Substitutions in an antibody Fv designed against an Amycolatopsis anti-sigma factor antagonist

The starting design is an antibody Fv that sits across a mostly helical face of an anti-sigma factor antagonist from Amycolatopsis. All structures and effects are computed by comparing predicted interfaces, and none is measured. Numbering is sequential along each chain.

Target sequence: MSPLDISVTASDTDTVVTVSGEIDLAVSDSLRRSLEEELRFTPAALIADLSKVTFCDSSGFTAFVQIRAKAEEAGVPFILVTQERALLRPMSLLGLDAVFNVHPTLDSARDSLTH

Starting design: VH: QVQLQESGAELVRPGASVKLSCKASGYSIFLLNTNWVKQRPGQGLEWIGNINPKYNNLNYNQKFKDKATLTVDKSSNTAYIQLSSPTSEDSAVYYCTRIALLQYYWGQGTTLTVSA VL: DIQLTQSPALMSASPGEKVTMTCSASSSVSMFYWYQQKPRSSPKPWIYLASNLASGVPARFSGSGSGTSYSLTISSMEAEDAATYYCQQLGWDPGTFGGGTKLELK

In silico complex, binder last:
């Protein structure tokens, strides 16, 4: 199992939670709590940078759905960053690409917030 | 309030192309994936493929790529599956499904019988 | 293709008994679902994303698992729970289903 690493970078324009490794049941609660904590600061936008995430199971997608709902309640844009087929394909199959705001790169995500 | 209404049972001769329909109500069929699933008598479920016309996503289980053609019609809010050159192995119940908020919704199924 | 093996294929339970059935995957899966199907009816979504109850599903049902091992549990069997239960994985094409567990009322 690849260890999950989570780091947070906050700025005036957004908060980026950078995640690397595999998202599964063992780590999904820790990830959800980290995203919830950052959301309580009501950032201008919350970005989950998943560009180094190589796998996400049902527990991980459940966490992201829960965070999206909370972000919507708080009026905070919530963006996922990934190009990984292992994430994009399940999202497309379940129609989650219509639910989440997904960008291929962090730069693309940031550009969407200013335009 | 979401409903998927499938066409009625079909009896066809081998080789006679057949087109089954799935009419959506309560949402636009252009906004979400429509999946098709096959269930043969006494057997389990097989995913055939899906279509999302908004994103031009059309994906097939490789087993069905030469058998099934998935289409949608926005004006009637209806998805279709066309089965080419049917054989007795194609006799099954065909379900359309759609995903809403991480859940699948299923039509009632269409029984297709291909005569011997 | 990812193969899903459900165990047992057939089981019975008396009212009030705890029921547990399993679904094993040939490799780690991403999205995982359970369905309930009664005779002459379409499959109904039952548990989505491994552990979340679909709308209208009684609280006596629960789902758990990750990686290659998943289970569905009924804390206390009721007559209406007699059905065939299917597991499904999504995330790897083709999306695959298990062969089913038929649960009968004893």
């Amino acid at each position: 199992m690849s260890p999950l690493d989570i780091s947070v970078t906050a700025s005036d324009t957004d908060t980026v939670v950078t995640v690397s490794g595999e998202i599964d049941l063992a780590v999904s609660d820790s990830l959800r709590r980290s995203l919830e904590e950052e959301l309580r600061f009501t950032p201008a936008a919350l970005i989950a940078d998943l560009s180094k995430v190589t796998f996400c199971d049902s527990s991980g997608f459940t966490a992201f759905v829960q965070i999206r709902a909370k972000a919507e309640e708080a009026g905070v844009p919530f963006i996922l960053v990934t190009q990984e087929r292992a994430l994009l394909r399940p999202m497309s199959l379940l129609g989650l690409d219509a639910v989440f705001n997904v960008h291929p790169t962090l730069d693309s995500a940031r550009d969407s917030l200013t335009h | 309030q979401v409903q998927l209404q499938e066409s009625g049972a079909e009896l066809v001769r081998p080789g006679a192309s057949v087109k089954l329909s799935c009419k959506a109500s309560g949402y636009s069929i252009f906004l979400l994936n429509t999946n098709w699933v096959k269930q043969r008598p006494g057997q389990g479920l097989e995913w055939i493929g899906n279509i999302n016309p908004k994103y031009n996503n059309l994906n097939y289980n490789q087993k069905f790529k030469d058998k099934a053609t998935l289409t949608v019609d926005k004006s009637s809010n209806t998805a279709y599956i066309q089965l080419s050159s049917p054989t007795s192995e194609d006799s099954a119940v065909y379900y359309c499904t759609r995903i809403a908020l991480l859940q699948y919704y299923w039509g009632q199924g269409t029984t297709l019988t291909v005569s011997a | 293709d990812i193969q899903l093996t459900q165990s047992p294929a057939l089981m019975s339970a008396s009212p009030g008994e705890k029921v547990t059935m399993t679904c094993s995957a040939s490799s780690s899966v991403s999205m995982f679902y359970w369905y309930q199907q009664k005779p002459r009816s379409s499959p109904k979504p039952w548990i989505y994303l491994a552990s979340n109850l679909a709308s209208g599903v009684p609280a006596r049902f629960s789902g758990s698992g990750s990686g290659t091992s998943y289970s569905l549990t009924i804390s206390s069997m009721e007559a209406e729970d007699a059905a065939t239960y299917y597991c499904q994985q999504l995330g790897w094409d083709p999306g695959t289903f298990g062969g089913g567990t038929k649960l009968e009322l004893k």

Light M31 lies against target F61, P90, L94 and L96. Light Y33, light L90 and heavy I99 also meet target L94, and heavy W47 meets L93. Light S30 and F32 hydrogen bond to target S58, and light L49 rests against S58 and F61. Heavy N33 and N57 hydrogen bond to target S92 and heavy N59 to R89, while light D93 forms salt bridges with R85 and R89. This is the first working design, and each trial is compared with the working design of the moment.

Trial 1, light Y33R in CDR-L1, gives a far poorer predicted binder. The tyrosine lies against target L94, whereas the arginine variant cannot be placed reliably on the target. A charge is probably hard to accommodate beside this leucine.

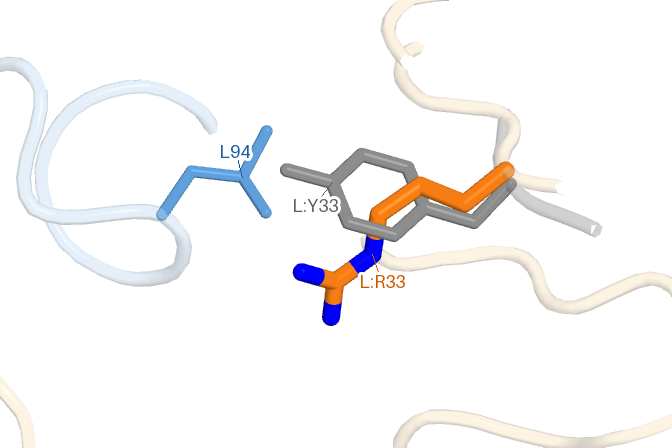
Light Y33R near target L94, with the old side chain in gray, the new one in orange and the target in blue. Here and below, any dashes link polar atoms that lie close in one sampled model; the description keeps to bonds found in a majority of the models.

In trial 2, heavy N50H in CDR-H2 scores below the working design. The asparagine only grazes target L93, and with histidine the binding arrangement becomes uncertain. The larger ring may lack room here.

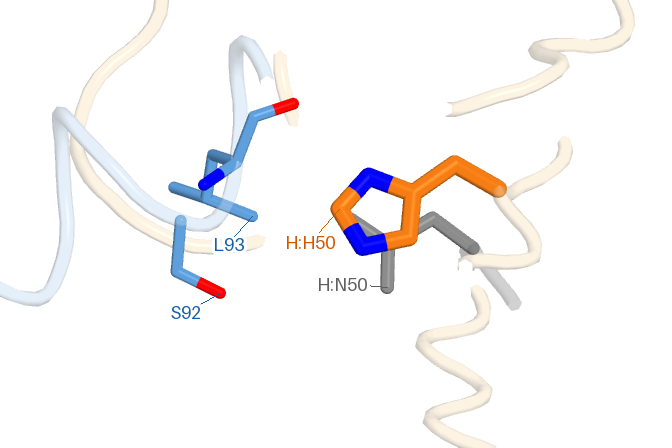
Heavy N50H with target S92 and L93.

Trial 3, light W92Y in CDR-L3, leaves the modelled interface about level. The tryptophan has no consistent contact at this stage, and the tyrosine only brushes target F55, so little is lost or gained.

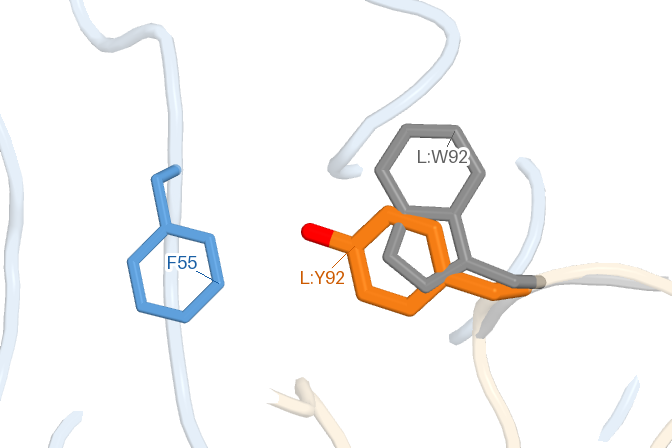
Light W92Y with target F55.

Heavy Y55F in CDR-H2, trial 4, also makes no clear difference. Without the hydroxyl, the ring goes from skimming target D97 and A98 to resting on them, and heavy N33 gains a hydrogen bond to the backbone of target L93. Neither contact brings a net benefit.

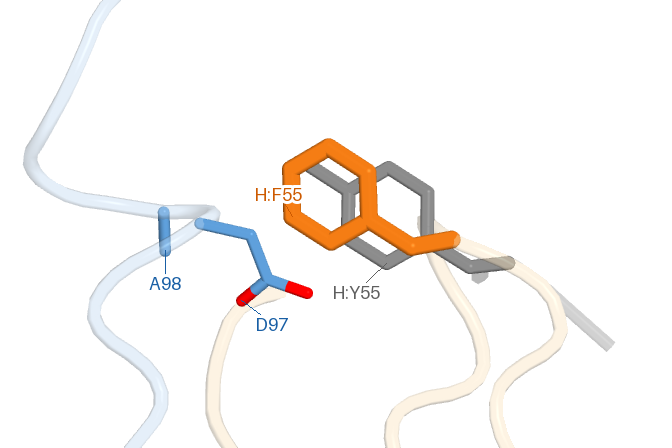
Heavy Y55F with target D97 and A98.

Trial 5, light S30D in CDR-L1, scores about the same as the working design. The serine hydrogen bonds to target C56 and S58 and touches P90. The aspartate still bonds to S58 but puts a negative charge near target D57, and the Fv shifts. Heavy L101 and L102 gain backbone hydrogen bonds to target G95 and L94, respectively, while heavy N33 and N59 lose their bonds to S92 and R89. The gains and losses appear to cancel.

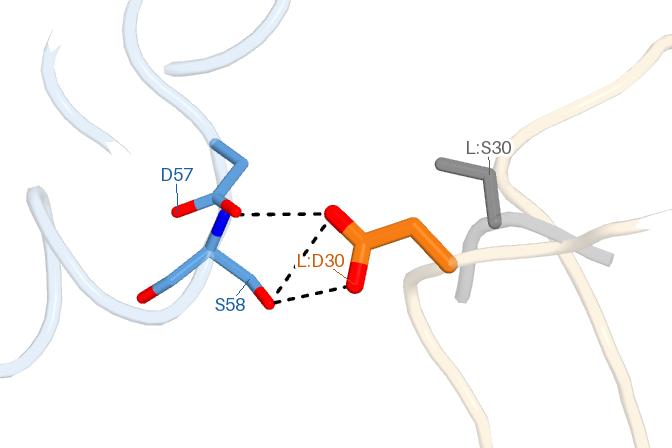
Light S30D with target D57 and S58, the old binder laid onto the new pose.

In trial 6, heavy L102G in CDR-H3 leaves predicted binding essentially unchanged. The leucine has no stable contact in this design, and the glycine only comes close to target L94 and L96. Removing the side chain therefore seems to cost little.

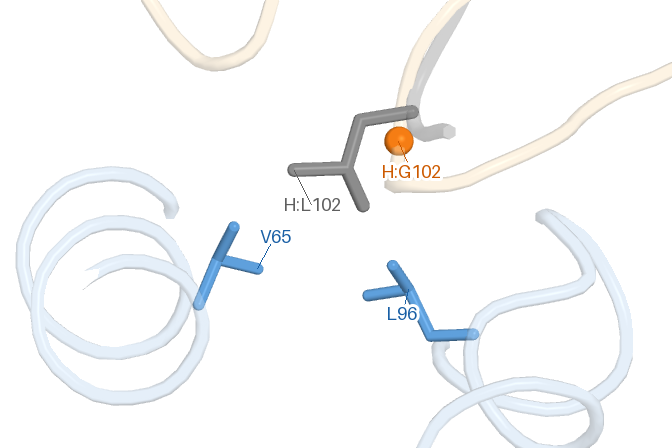
Heavy L102G with target V65 and L96.

Trial 7 combines heavy L101D in CDR-H3 with light S30T, and the modelled interface improves. Heavy position 101 makes no steady contact as either residue. The threonine keeps the main-chain hydrogen bonds to target S58 and rests on F55, giving up the serine's contacts with C56 and P90. Elsewhere, heavy L102 settles against target L94, heavy Y104 bonds to the backbone of L93, and heavy Y55 bonds to D97. Heavy N59 loses its bond to target R89, and light M31 and Y33 draw back from F61 and L94, respectively. The gain cannot be assigned to either substitution alone, and both enter the working design.

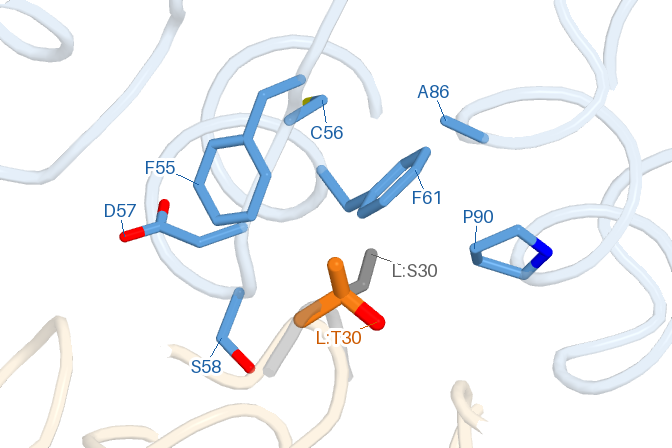
Light S30T with target F55, C56, D57, S58, F61, A86 and P90.

With heavy L102R, trial 8, the Fv is predicted to bind far worse. The leucine now lies against target V65, L94 and L96, and arginine leaves no dependable model of the complex. Glycine was tolerated before these contacts formed, so the penalty may come from forcing a long, charged side chain into a nonpolar patch, and not simply from losing leucine.

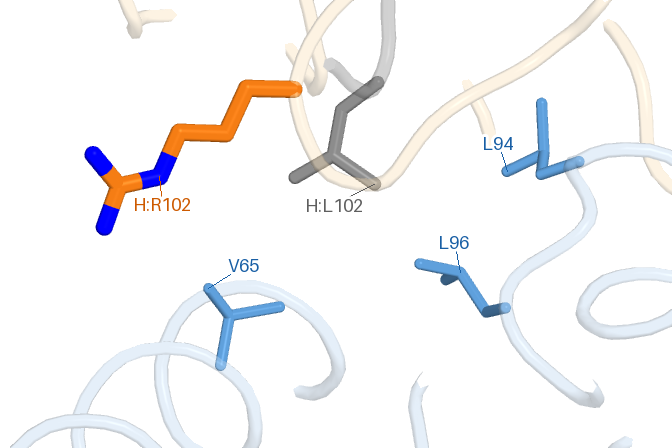
Heavy L102R with target V65, L94 and L96.

In trial 9, light G91S in CDR-L3, the modelled interface deteriorates sharply. The glycine is only in marginal contact with target R89 and L93, yet the serine variant finds no convincing position on the target. Even a small side chain may crowd this spot, or the loop may need a backbone shape that favors glycine.

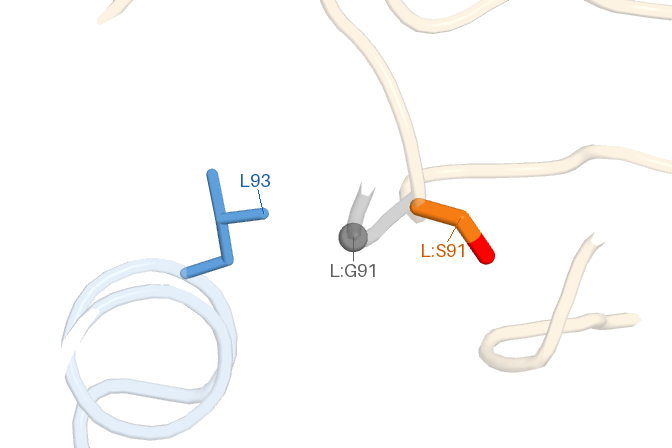
Light G91S with target L93.

Trial 10, heavy Y104F in CDR-H3, scores level with the working design. The tyrosine's hydrogen bond to the backbone of target L93 gives way to ring packing on L94, while heavy L102 and light L49 lose their hold on that leucine. The result suggests that the hydroxyl is dispensable when the ring finds another contact.

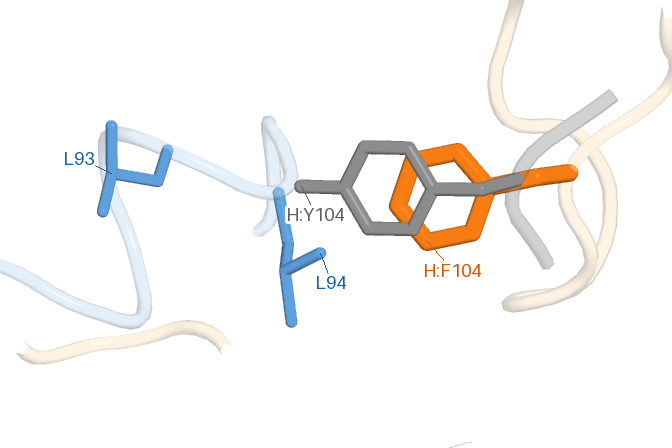
Heavy Y104F with target L93 and L94.

Light L49Q in CDR-L2, trial 11, is a much poorer predicted binder. The leucine fits against target S58 and L94, and with glutamine the placement of the Fv is unresolved. A polar amide is probably a poor substitute for a hydrocarbon surface next to L94.

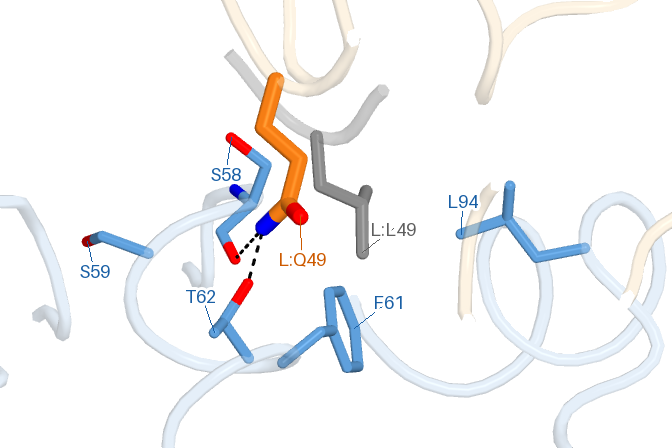
Light L49Q with target S58, S59, F61, T62 and L94.

Trial 12, light F32L in CDR-L1, scores far below the working design. The phenylalanine hydrogen bonds to target S58 through its backbone, which leucine could equally supply, yet the variant has no reliable binding arrangement. The contacts do not explain this, although the ring may help hold the loop in shape.

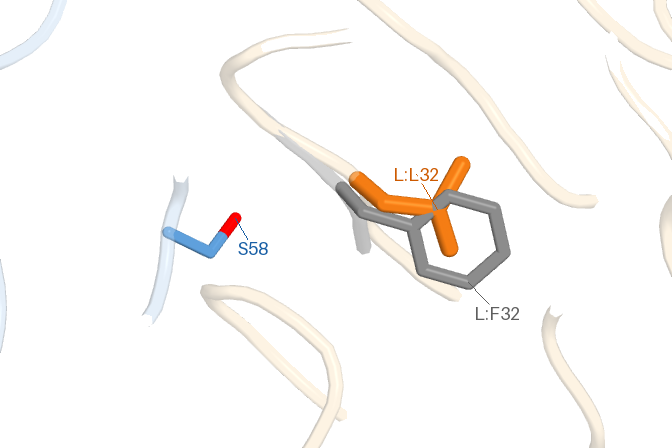
Light F32L with target S58.

In trial 13, heavy N33F in CDR-H1 gives a better predicted binder. The asparagine hydrogen bonds to the backbone of target S92, whereas the phenylalanine lies against both S92 and L93. Covering this part of the helix with a ring appears to be worth more than the polar bond. The substitution joins the working design.

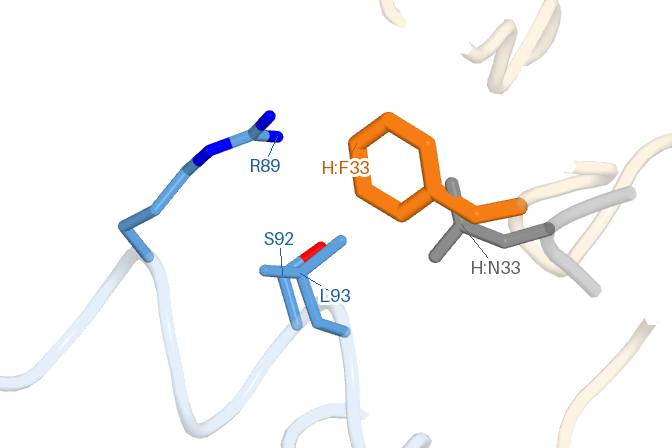
Heavy N33F with target R89, S92 and L93.

Trial 14, light T30I, has little effect on predicted binding. Isoleucine preserves the main-chain bonds to target S58 but rests on P90 instead of F55, and light W92 loses a contact it had acquired with F55. One nonpolar contact seems to be traded for another.

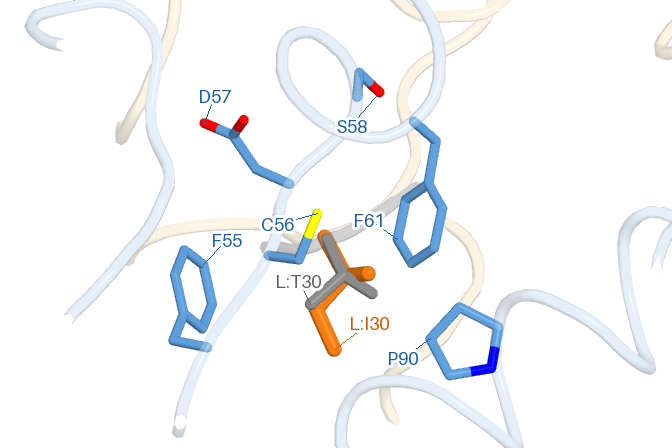
Light T30I with target F55, C56, D57, S58, F61 and P90.

With light Y33T, trial 15, the Fv is predicted to bind worse. The tyrosine by now only grazes target L94, and threonine makes no lasting contact. Heavy Y104 loses its bond to target L93, and a new salt bridge from heavy D101 to target R68 does not compensate. Since arginine also scores lower here, the aromatic ring may support neighboring residues more than its direct contact implies.

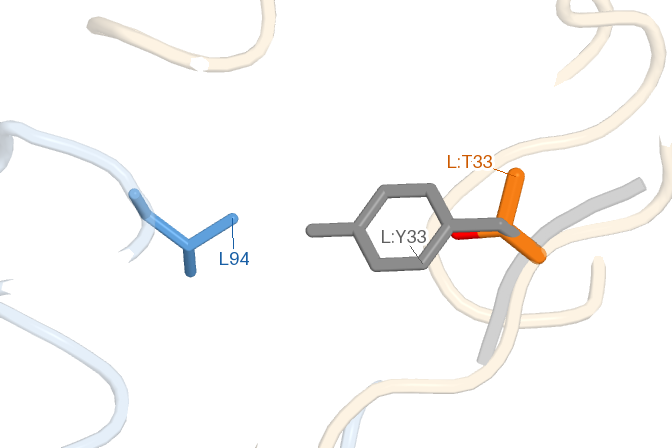
Light Y33T with target L94.

Trial 16 pairs heavy F33Y with heavy N50G, and the modelled interface is about unchanged. The tyrosine keeps the contact with target L93 but not S92. The glycine gives up the asparagine's faint contacts with target R89 and L93, and heavy N59 bonds to R89 again. The pair is tolerated, but its individual effects cannot be separated.

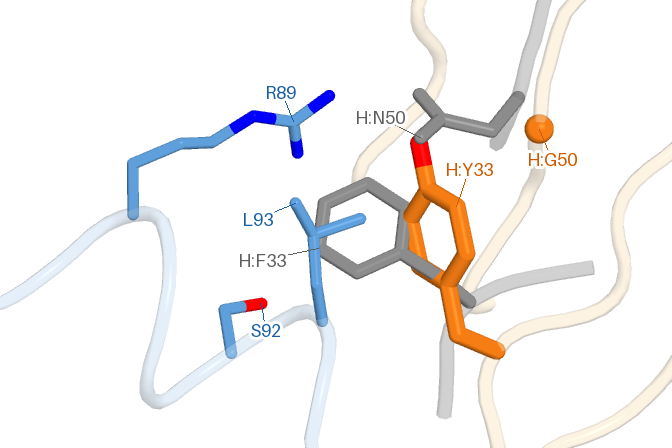
Heavy F33Y and heavy N50G with target R89, S92 and L93.

Trial 17, light M31I in CDR-L1, scores above the working design. Both side chains lie against target P90, L93 and L94. Light Y33 returns to L94, while light W92 leaves F55. With the partners of position 31 unchanged, the gain may reflect a closer fit by the branched, less flexible isoleucine. It is carried forward.

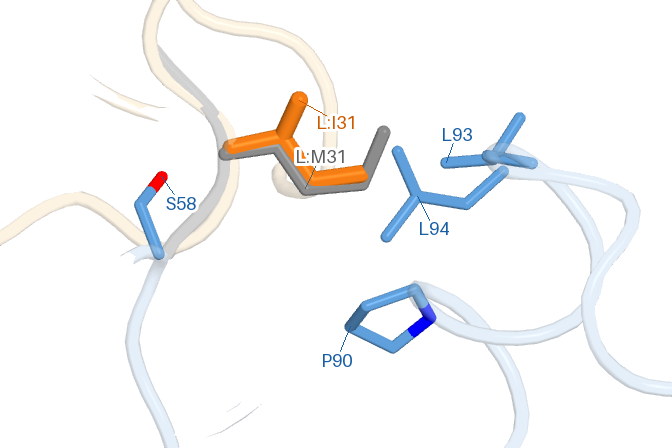
Light M31I with target S58, P90, L93 and L94.

In trial 18, light T30H, the modelled interface improves. Histidine retains the threonine's contact with target F55 and its main-chain bonds to S58, reaches A86 and P90, and hydrogen bonds to the backbone of C56. Light W92 again meets target F55, and light D93 regains its salt bridge with R85. A flat ring with polar nitrogens seems able to span the target's loop and helix, combining contacts that serine, threonine and isoleucine each make only in part. The substitution is kept.

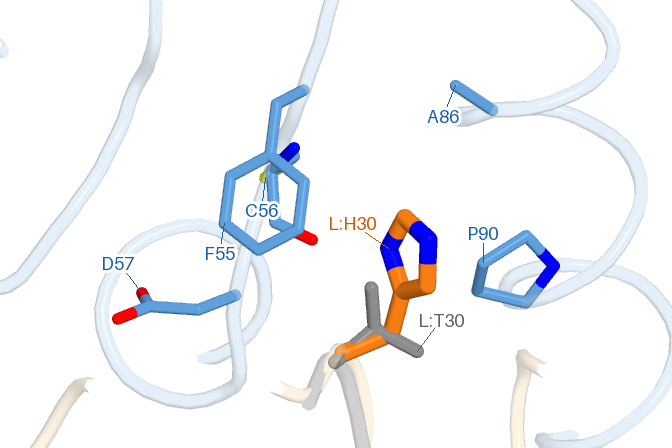
Light T30H with target F55, C56, D57, A86 and P90.

The best design overall carries heavy N33F and L101D with light S30H and M31I. It is predicted to bind far better than the starting design, and its interface is modelled with confidence.

Final design: VH: QVQLQESGAELVRPGASVKLSCKASGYSIFLLFTNWVKQRPGQGLEWIGNINPKYNNLNYNQKFKDKATLTVDKSSNTAYIQLSSPTSEDSAVYYCTRIADLQYYWGQGTTLTVSA VL: DIQLTQSPALMSASPGEKVTMTCSASSSVHIFYWYQQKPRSSPKPWIYLASNLASGVPARFSGSGSGTSYSLTISSMEAEDAATYYCQQLGWDPGTFGGGTKLELK

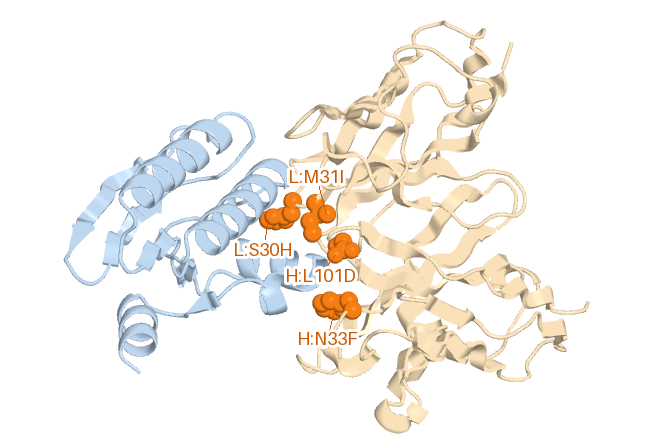
The final complex, with the target in pale blue, the binder in pale orange and the side chains that differ from the start as orange spheres.

The predictions favor a binder that covers target P90, L93, L94 and L96 with nonpolar side chains. Isoleucine at light 31 and phenylalanine at heavy 33 are preferred, supported by light Y33 and L49 and heavy I99 and L102, with either tyrosine or phenylalanine at heavy 104. Beside this patch, the light CDR-L1 backbone holds target S58, and histidine at light 30 both packs on F55 and P90 and bonds to C56. Light D93 supplies a complementary charge for target R85 and R89, although it is not itself varied.

The predictions disfavor arginine at light 33 or heavy 102 and glutamine at light 49, all close to target L94. They also weigh against smaller replacements for the rings of light F32 and Y33, and against added bulk at light G91 or heavy N50, even though the side-chain contacts at these positions are slight or absent.